# A minibinder against alpha-ribazole phosphatase

The starting design was a 66-residue helical minibinder set against alpha-ribazole phosphatase from unclassified Candidatus Omnitrophota.

Target sequence: MEVYLIRHTKPQVQSNFCYGHTDLPLADSFPEEWISLQKLIPPYFDAVYSSPLKRCHELAKLIKTKQLMISEYLKELNFGDWEMKEWDKIDQLALGNWMNSFVETRVPGGESFRDLSGRVDKFFVELNKASFETVAVVSHAGTIRTILANILGMPLQNAFHFDIDYGSVTCLKFSGEMKRIKVVNLK

Starting binder: MEPRWVRRLRRFLRRMPEENPSIARLVERLLDTSGATKEEMRQALIILGYLIENDAFERMREVIRE

The predicted pose of the binder on its target:
């Protein structure tokens, strides 16, 4: 089974705001970003899985497939009480403490990266029960980094060593127990 | 007295272009409140560079590496 991890294109939001679960629309550049992304993926997929958030789901609707499925497991990290605050307006002591231990420490009212890792694993358990040959997974940067870290057995604190750009494609291949990363962050 | 890496980072933040004032304020407030070691600040700048997606965080990491 070949799995194409697709990070959504640019959202309509200022870069100084914190967001994860906030349901932001896509930026006005989406039509141009879609044209570029189309060149990087197969013309159709046996199945498409998408985060329910608009910035993923609106992209996923354009991907040709027989089956488009929504999974809550594919959402970005829940930033809880920090959602839609400017980064410099968040409690700086709490932010500093979180950044020092973000794997185990939950954002207040939100998630840790361990929580994200757990729900990503549940997604792949369900995906591996399906008999699809080519699958697209439309998701978010933190989620895709976490998928890669889980597949490699890598410590979650090292997930940020992957660049996963807006509109990028990461291709995985599963053959029995063998897991191959074919390409990371293609643009 | 503040460590050399802290003084270097504060100088860099004061010279940042005005188009990035919220990023400069964010990092200055982290310096003032976190009590972070050099390594802890380096990791925070990596995470913030990922979350905010701004090249200034890489330049800040360069400044404190020296």
């Amino acid at each position: 089974m070949e799995v194409y991890l697709i990070r959504h294109t640019k959202p309509q939001v200022q870069s100084n705001f914190c967001y994860g679960h906030t349901d932001l629309p896509l930026a006005d550049s989406f039509p141009e970003e879609w044209i570029s992304l189309q060149k990087l993926i197969p013309p159709y997929f046996d199945a498409v899985y998408s985060s329910p958030l608009k910035r993923c789901h609106e992209l996923a609707k354009l991907i040709k497939t027989k089956q488009l499925m929504i999974s809550e497991y594919l959402k970005e990290l829940n930033f809880g009480d920090w959602e839609m605050k400017e980064w410099d307006k968040i409690d700086q002591l709490a932010l500093g403490n979180w950044m020092n231990s973000f794997v185990e420490t939950r954002v207040p009212g939100g998630e840790s990266f361990r929580d994200l890792s757990g729900r990503v694993d549940k997604f792949f358990v369900e995906l591996n029960k399906a008999s699809f040959e080519t699958v697209a997974v439309v998701s978010h940067a933190g989620t895709i980094r976490t998928i890669l870290a889980n597949i490699l057995g890598m410590p979650l604190q090292n997930a940020f060593h992957f660049d996963i750009d807006y509109g990028s494609v990461t291709c995985l291949k599963f053959s029995g127990e063998m897991k191959r990363i074919k390409v990371v962050n293609l643009k | 007295m503040e460590p050399r890496w802290v003084r270097r980072l504060r100088r860099f933040l004061r010279r940042m272009p005005e188009e990035n004032p919220s990023i400069a304020r964010l990092v200055e407030r982290l310096l003032d409140t976190s009590g972070a070691t050099k390594e802890e600040m380096r990791q925070a700048l990596i995470i913030l560079g990922y979350l905010i997606e701004n090249d200034a965080f890489e330049r800040m990491r360069e400044v404190i590496r020296e």

On the binder's second helix, R25, L26, R29 and L30 lay across target W87, D88, Q92 and M99. The third helix, including I47, L48, Y50 and L51, covered a largely hydrophobic surface around target W98, M99 and F160. Just beyond it, binder E53 paired with target R7.

All structures and shifts in binding were computed, and none was checked by experiment. Each variant was made from the parent sequence, the best design up to that point, and its changes were kept only where stated.

## S22->H and I47->E

The predicted consequence of S22->H with I47->E was weaker binding. H22 gained hydrogen bonds to target E86 and D88, while E47 stayed against target M99, F102 and F160. Burying a carboxylate among those nonpolar groups probably cost more than the histidine returned.

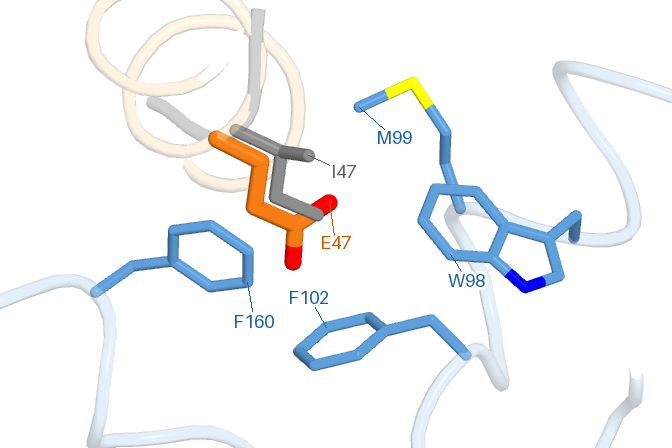
I47->E beside target W98, M99, F102 and F160, with the old side chain gray, the new one orange and target residues blue. The close-ups each come from a single predicted structure, whose polar contacts are dashed; a bond that most other predictions lack is treated as absent in the text.

## R29->Y and E40->S

Against the parent sequence, the variant with R29->Y and E40->S ranked far lower for predicted binding. It had no dependable bound structure. R29 had hydrogen-bonded to the backbone of target D88, whereas E40 only grazed target N100, making the arginine the likelier loss.

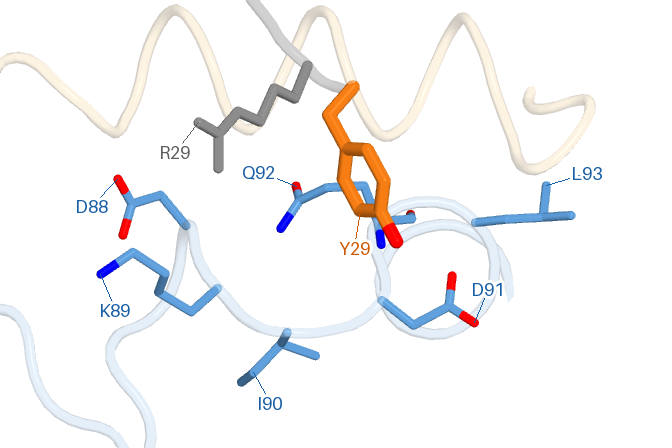
R29->Y laid onto the parent's pose, near target D88 and Q92.

## E40->Y and E53->I

Predicted affinity with E40->Y and E53->I showed a steep decline. The binder could not be placed reliably. Isoleucine could reproduce neither the salt bridge from E53 to target R7 nor its hydrogen bond to target Y166, though bulk at position 40 may also have mattered.

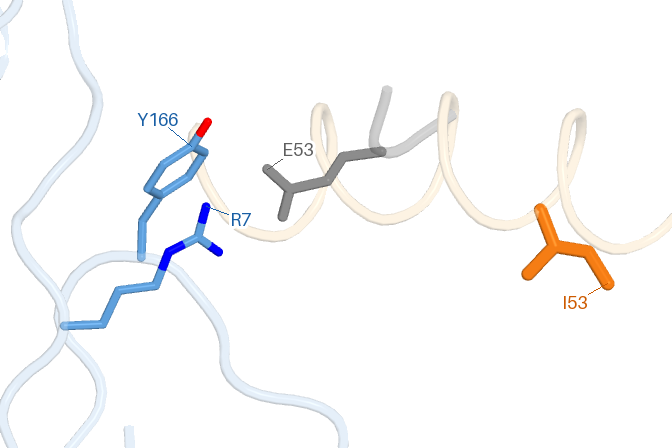
E53->I laid onto the parent's pose, beside target R7 and Y166.

## I46->R and L51->V

After I46->R and L51->V, the computed affinity was lower. Position 46 remained marginal to the interface. V51 kept target W87 and met F160 but lost F79 and W98, suggesting that valine was too short for this aromatic cluster. Binder E53 also stopped packing against target Y166.

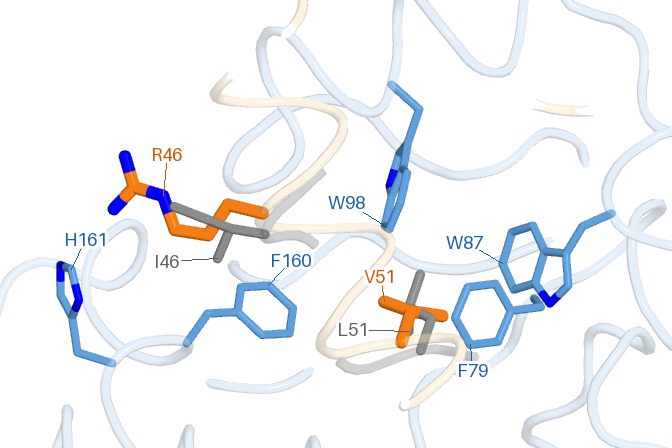
L51->V and I46->R with target F79, W87, W98, F160 and H161.

## R29->Q and I52->Q

Upon R29->Q and I52->Q, the complex was predicted to form much less readily. Its geometry was uncertain. The glutamines may have weakened both the hold of position 29 on target D88 and the nonpolar contact of position 52 with target W87.

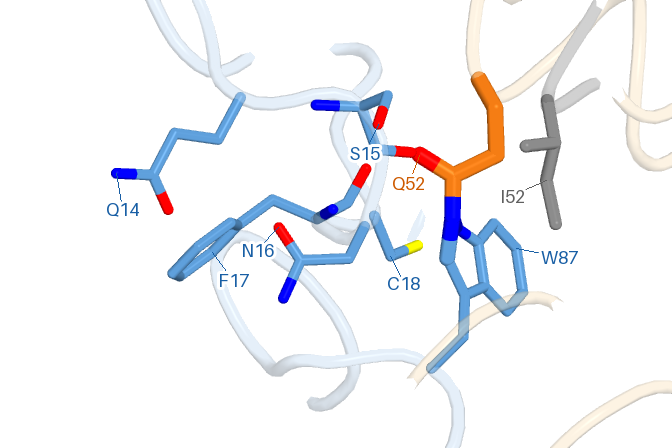
I52->Q near target S15, N16 and W87.

## R25->K and L51->V

With R25->K and L51->V, modelled affinity worsened. Lysine barely reached target D88, with which arginine had formed a salt bridge. V51 again lost target F79 and W98, so either change could have been responsible.

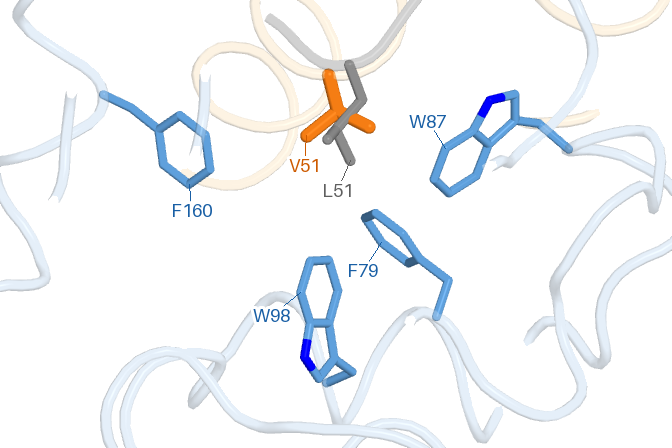
L51->V among target F79, W87, W98 and F160.

## S22->K and L26->Y

The computed effect of S22->K with L26->Y was poorer binding. K22 gained a salt bridge to target D88, and Y26 added target Q92 to leucine's contacts with W87 and D88. However, the binder shifted, making new contacts along its third helix while R29 lost its packing against target Q92. The larger ring may have forced a less favorable fit.

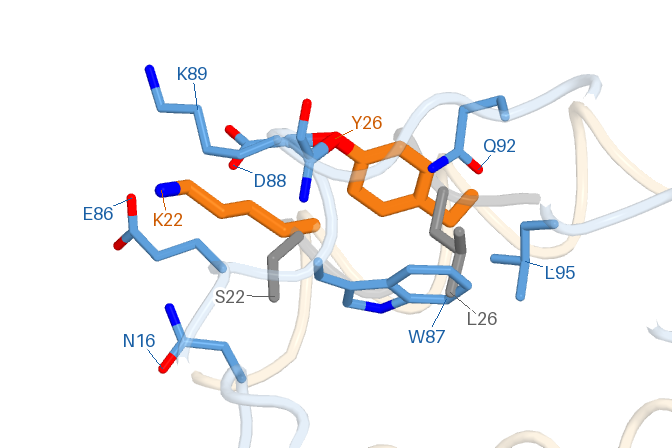
L26->Y and S22->K near target N16, W87, D88 and Q92.

## L30->F and T33->V

Compared with the parent sequence, the L30->F and T33->V variant ranked far lower for expected binding. No convincing arrangement emerged. L30 had fitted against target Q92 and M99, where phenylalanine may have been too bulky, while T33 had only brushed target Q92 and L93.

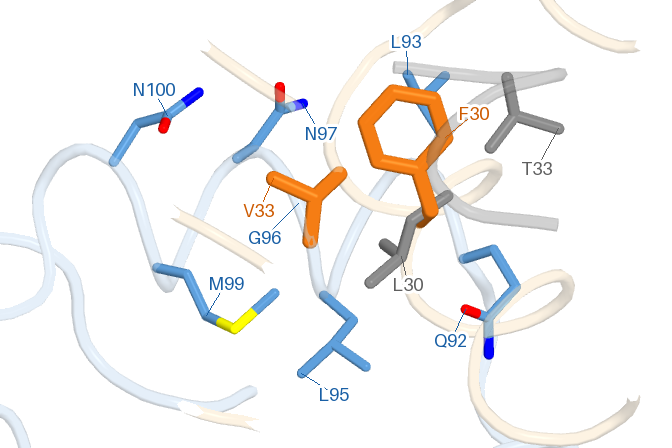
L30->F and T33->V laid onto the parent's pose, near target Q92, L93 and M99.

## R25->L and Y50->W

For R25->L and Y50->W, the prediction was a sharp fall in affinity. The binder's position was unresolved. Leucine could not keep the salt bridge to target D88, and tryptophan lacked the hydroxyl that probably linked Y50 to the backbone of target G142.

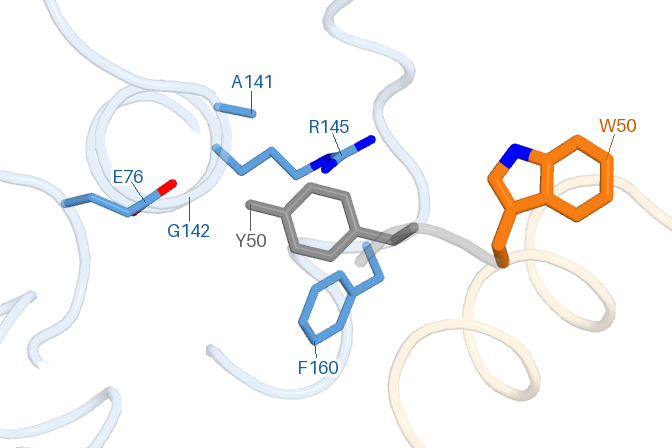
Y50->W laid onto the parent's pose, near target A141, G142, R145 and F160.

## L26->W and R29->Q

After L26->W and R29->Q, the expected affinity was far lower. No reliable complex was obtained. Tryptophan may have crowded target W87 and D88, where leucine had rested, while glutamine lacked arginine's reach and charge.

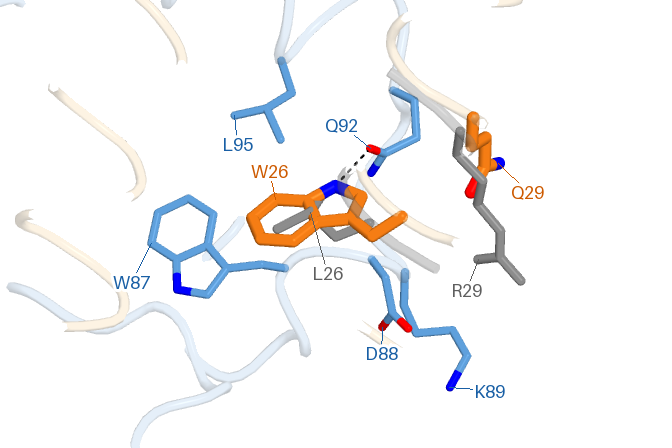
L26->W and R29->Q beside target W87, D88 and Q92.

## S22->K and L48->E

Upon S22->K and L48->E, the modelled complex formed far less readily. It had no well-defined orientation. K22 had allowed a bound structure earlier, so suspicion fell on the charge at position 48, where leucine had lain against target M99.

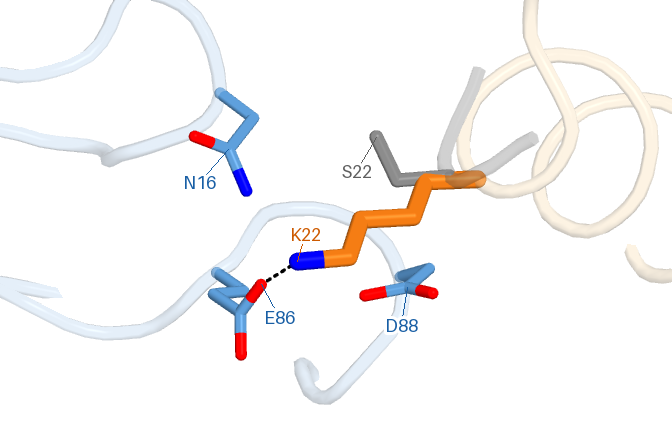
S22->K near target N16, E86 and D88.

## L26->H and R29->H

The predicted result of L26->H with R29->H was much weaker binding. No trustworthy placement was found. Histidine was probably too polar to replace leucine against target W87, and too short to replace arginine at the backbone of target D88.

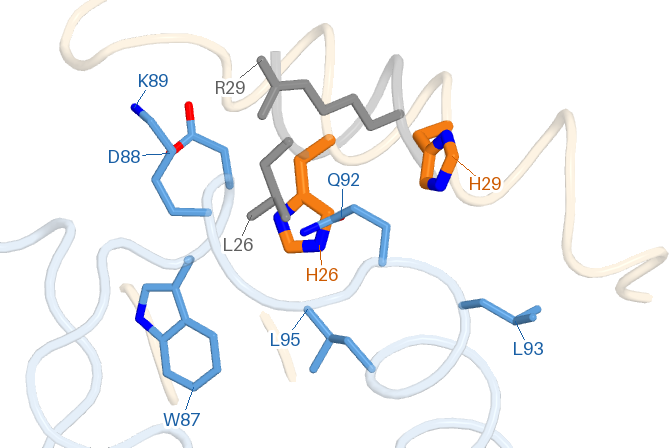
L26->H and R29->H near target W87, D88 and Q92.

## L48->F and I52->V

Set beside the parent sequence, the L48->F and I52->V variant ranked lower for computed binding. F48 kept target M99 and added W87 and L95, while V52 kept target W87 and added S15. Binder A44 lost target M99, hinting that the extra bulk disturbed neighboring packing.

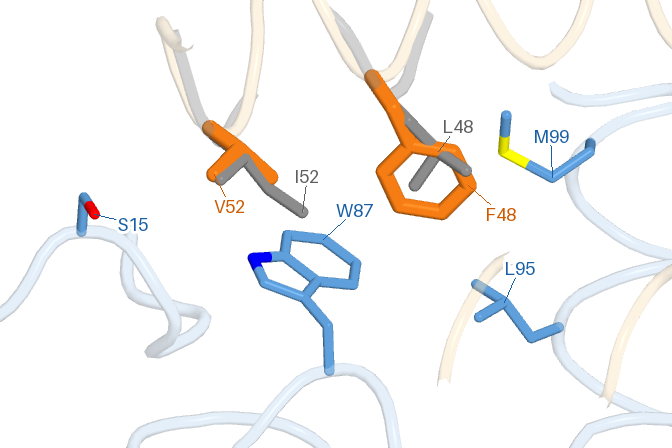
L48->F and I52->V with target S15, W87, L95 and M99.

## T33->I and A36->R

Predicted affinity with T33->I and A36->R showed an improvement over the parent sequence. Both lay in the loop between the binding helices. I33 settled against target Q92 and L93, which threonine had only skimmed, and R36 hydrogen-bonded to target N100, where alanine had made no lasting contact. Binder Q43 also gained a hydrogen bond to the backbone of target M99. The pair apparently widened the interface without disturbing its core, and both were carried forward.

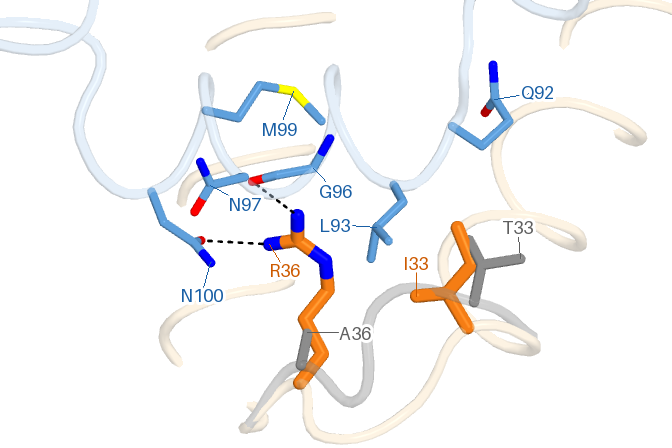
T33->I and A36->R near target Q92, L93, M99 and N100.

## S22->H and Y50->E

After S22->H and Y50->E, the computed affinity was far higher. H22 rested against target N16, which serine had scarcely met. E50 gave up tyrosine's hydrogen bond, made in this parent to the backbone of target F160, but stayed against target R145 and F160 and formed a salt bridge with R145. That pairing plausibly outweighed repulsion from nearby target D163. Binder L51 also gained contact with target F160. Neither change was tested alone, and both entered the parent sequence.

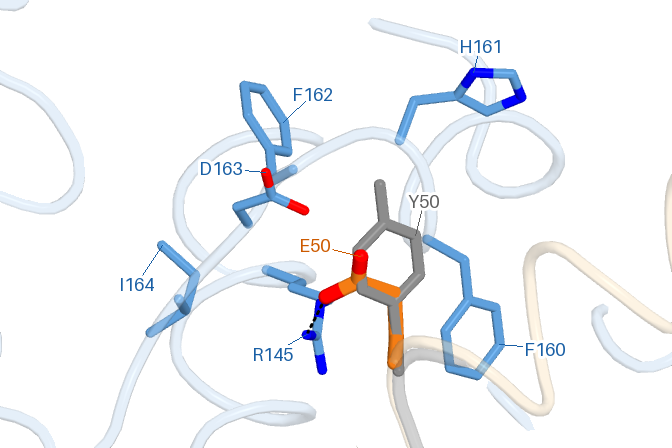
Y50->E beside target R145, F160 and D163.

## N20->H and F57->I

Upon N20->H and F57->I, the complex was expected to form less readily. Neither position touched the target consistently before or after, so the contacts did not explain the decline.

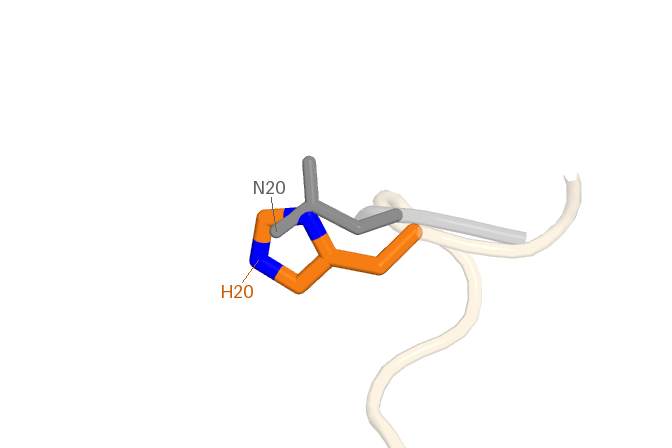
N20->H, with no target residue close enough to be drawn.

## R36->T and E53->K

With R36->T and E53->K, predicted affinity worsened greatly. The bound arrangement became uncertain. R36 by then only grazed target G96 and N100, whereas E53 still held target R7 and Y166. Placing a positive charge beside that arginine was the likelier cause.

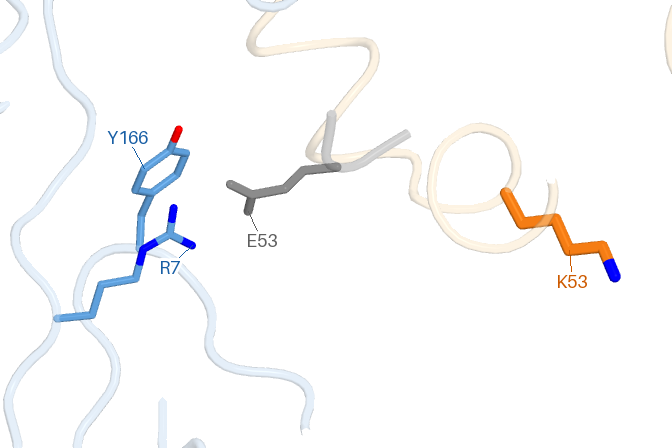
E53->K laid onto the parent's pose, beside target R7 and Y166.

## L26->D and I33->L

The modelled consequence of L26->D with I33->L was much poorer binding. No credible complex emerged. Aspartate probably lost leucine's packing against target W87 and repelled target D88, although reshaping position 33 against target Q92 and L93 may have contributed.

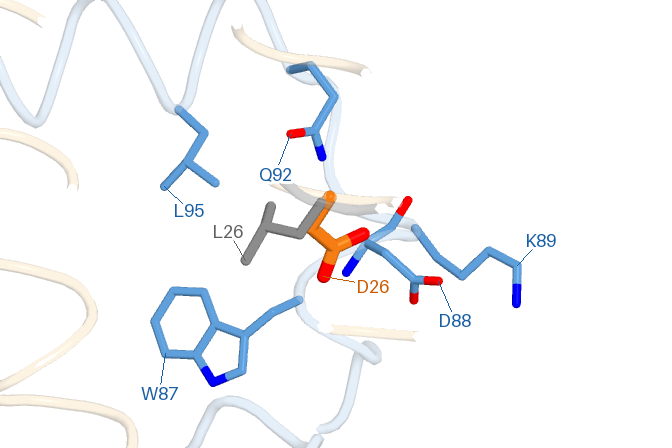
L26->D laid onto the parent's pose, near target W87 and D88.

## The resulting design

The best design carried S22->H, T33->I, A36->R and Y50->E. It ranked far above the start for predicted binding, and its interface was modelled with confidence.

Final binder: MEPRWVRRLRRFLRRMPEENPHIARLVERLLDISGRTKEEMRQALIILGELIENDAFERMREVIRE

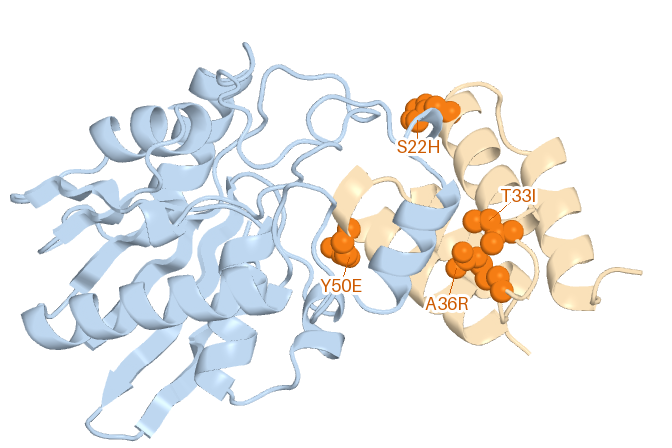
The whole final complex, with the target pale blue, the binder pale orange and side chains that differ from the start as orange spheres.

## What the target asked of a binder

Because changes came in pairs, the preferences of single positions remained inferences. The predictions favored an aliphatic core on the binder: L26 and I52 against target W87, L30, I47 and L48 around target M99, and L51 reaching target W98. At the rim they favored I33 against target Q92 and L93, introduced with R36, and H22 against target N16, introduced with E50.

Charges fared best opposite specific partners: arginines at binder positions 25 and 29 for the side chain and backbone of target D88, and glutamates at 50 and 53 for target R145 and R7. The predictions argued against acids at binder positions 26, 47 and 48, aromatic rings at 26, 30 and 48, a shorter side chain at 51, and any of the replacements tried for R25, R29 or E53.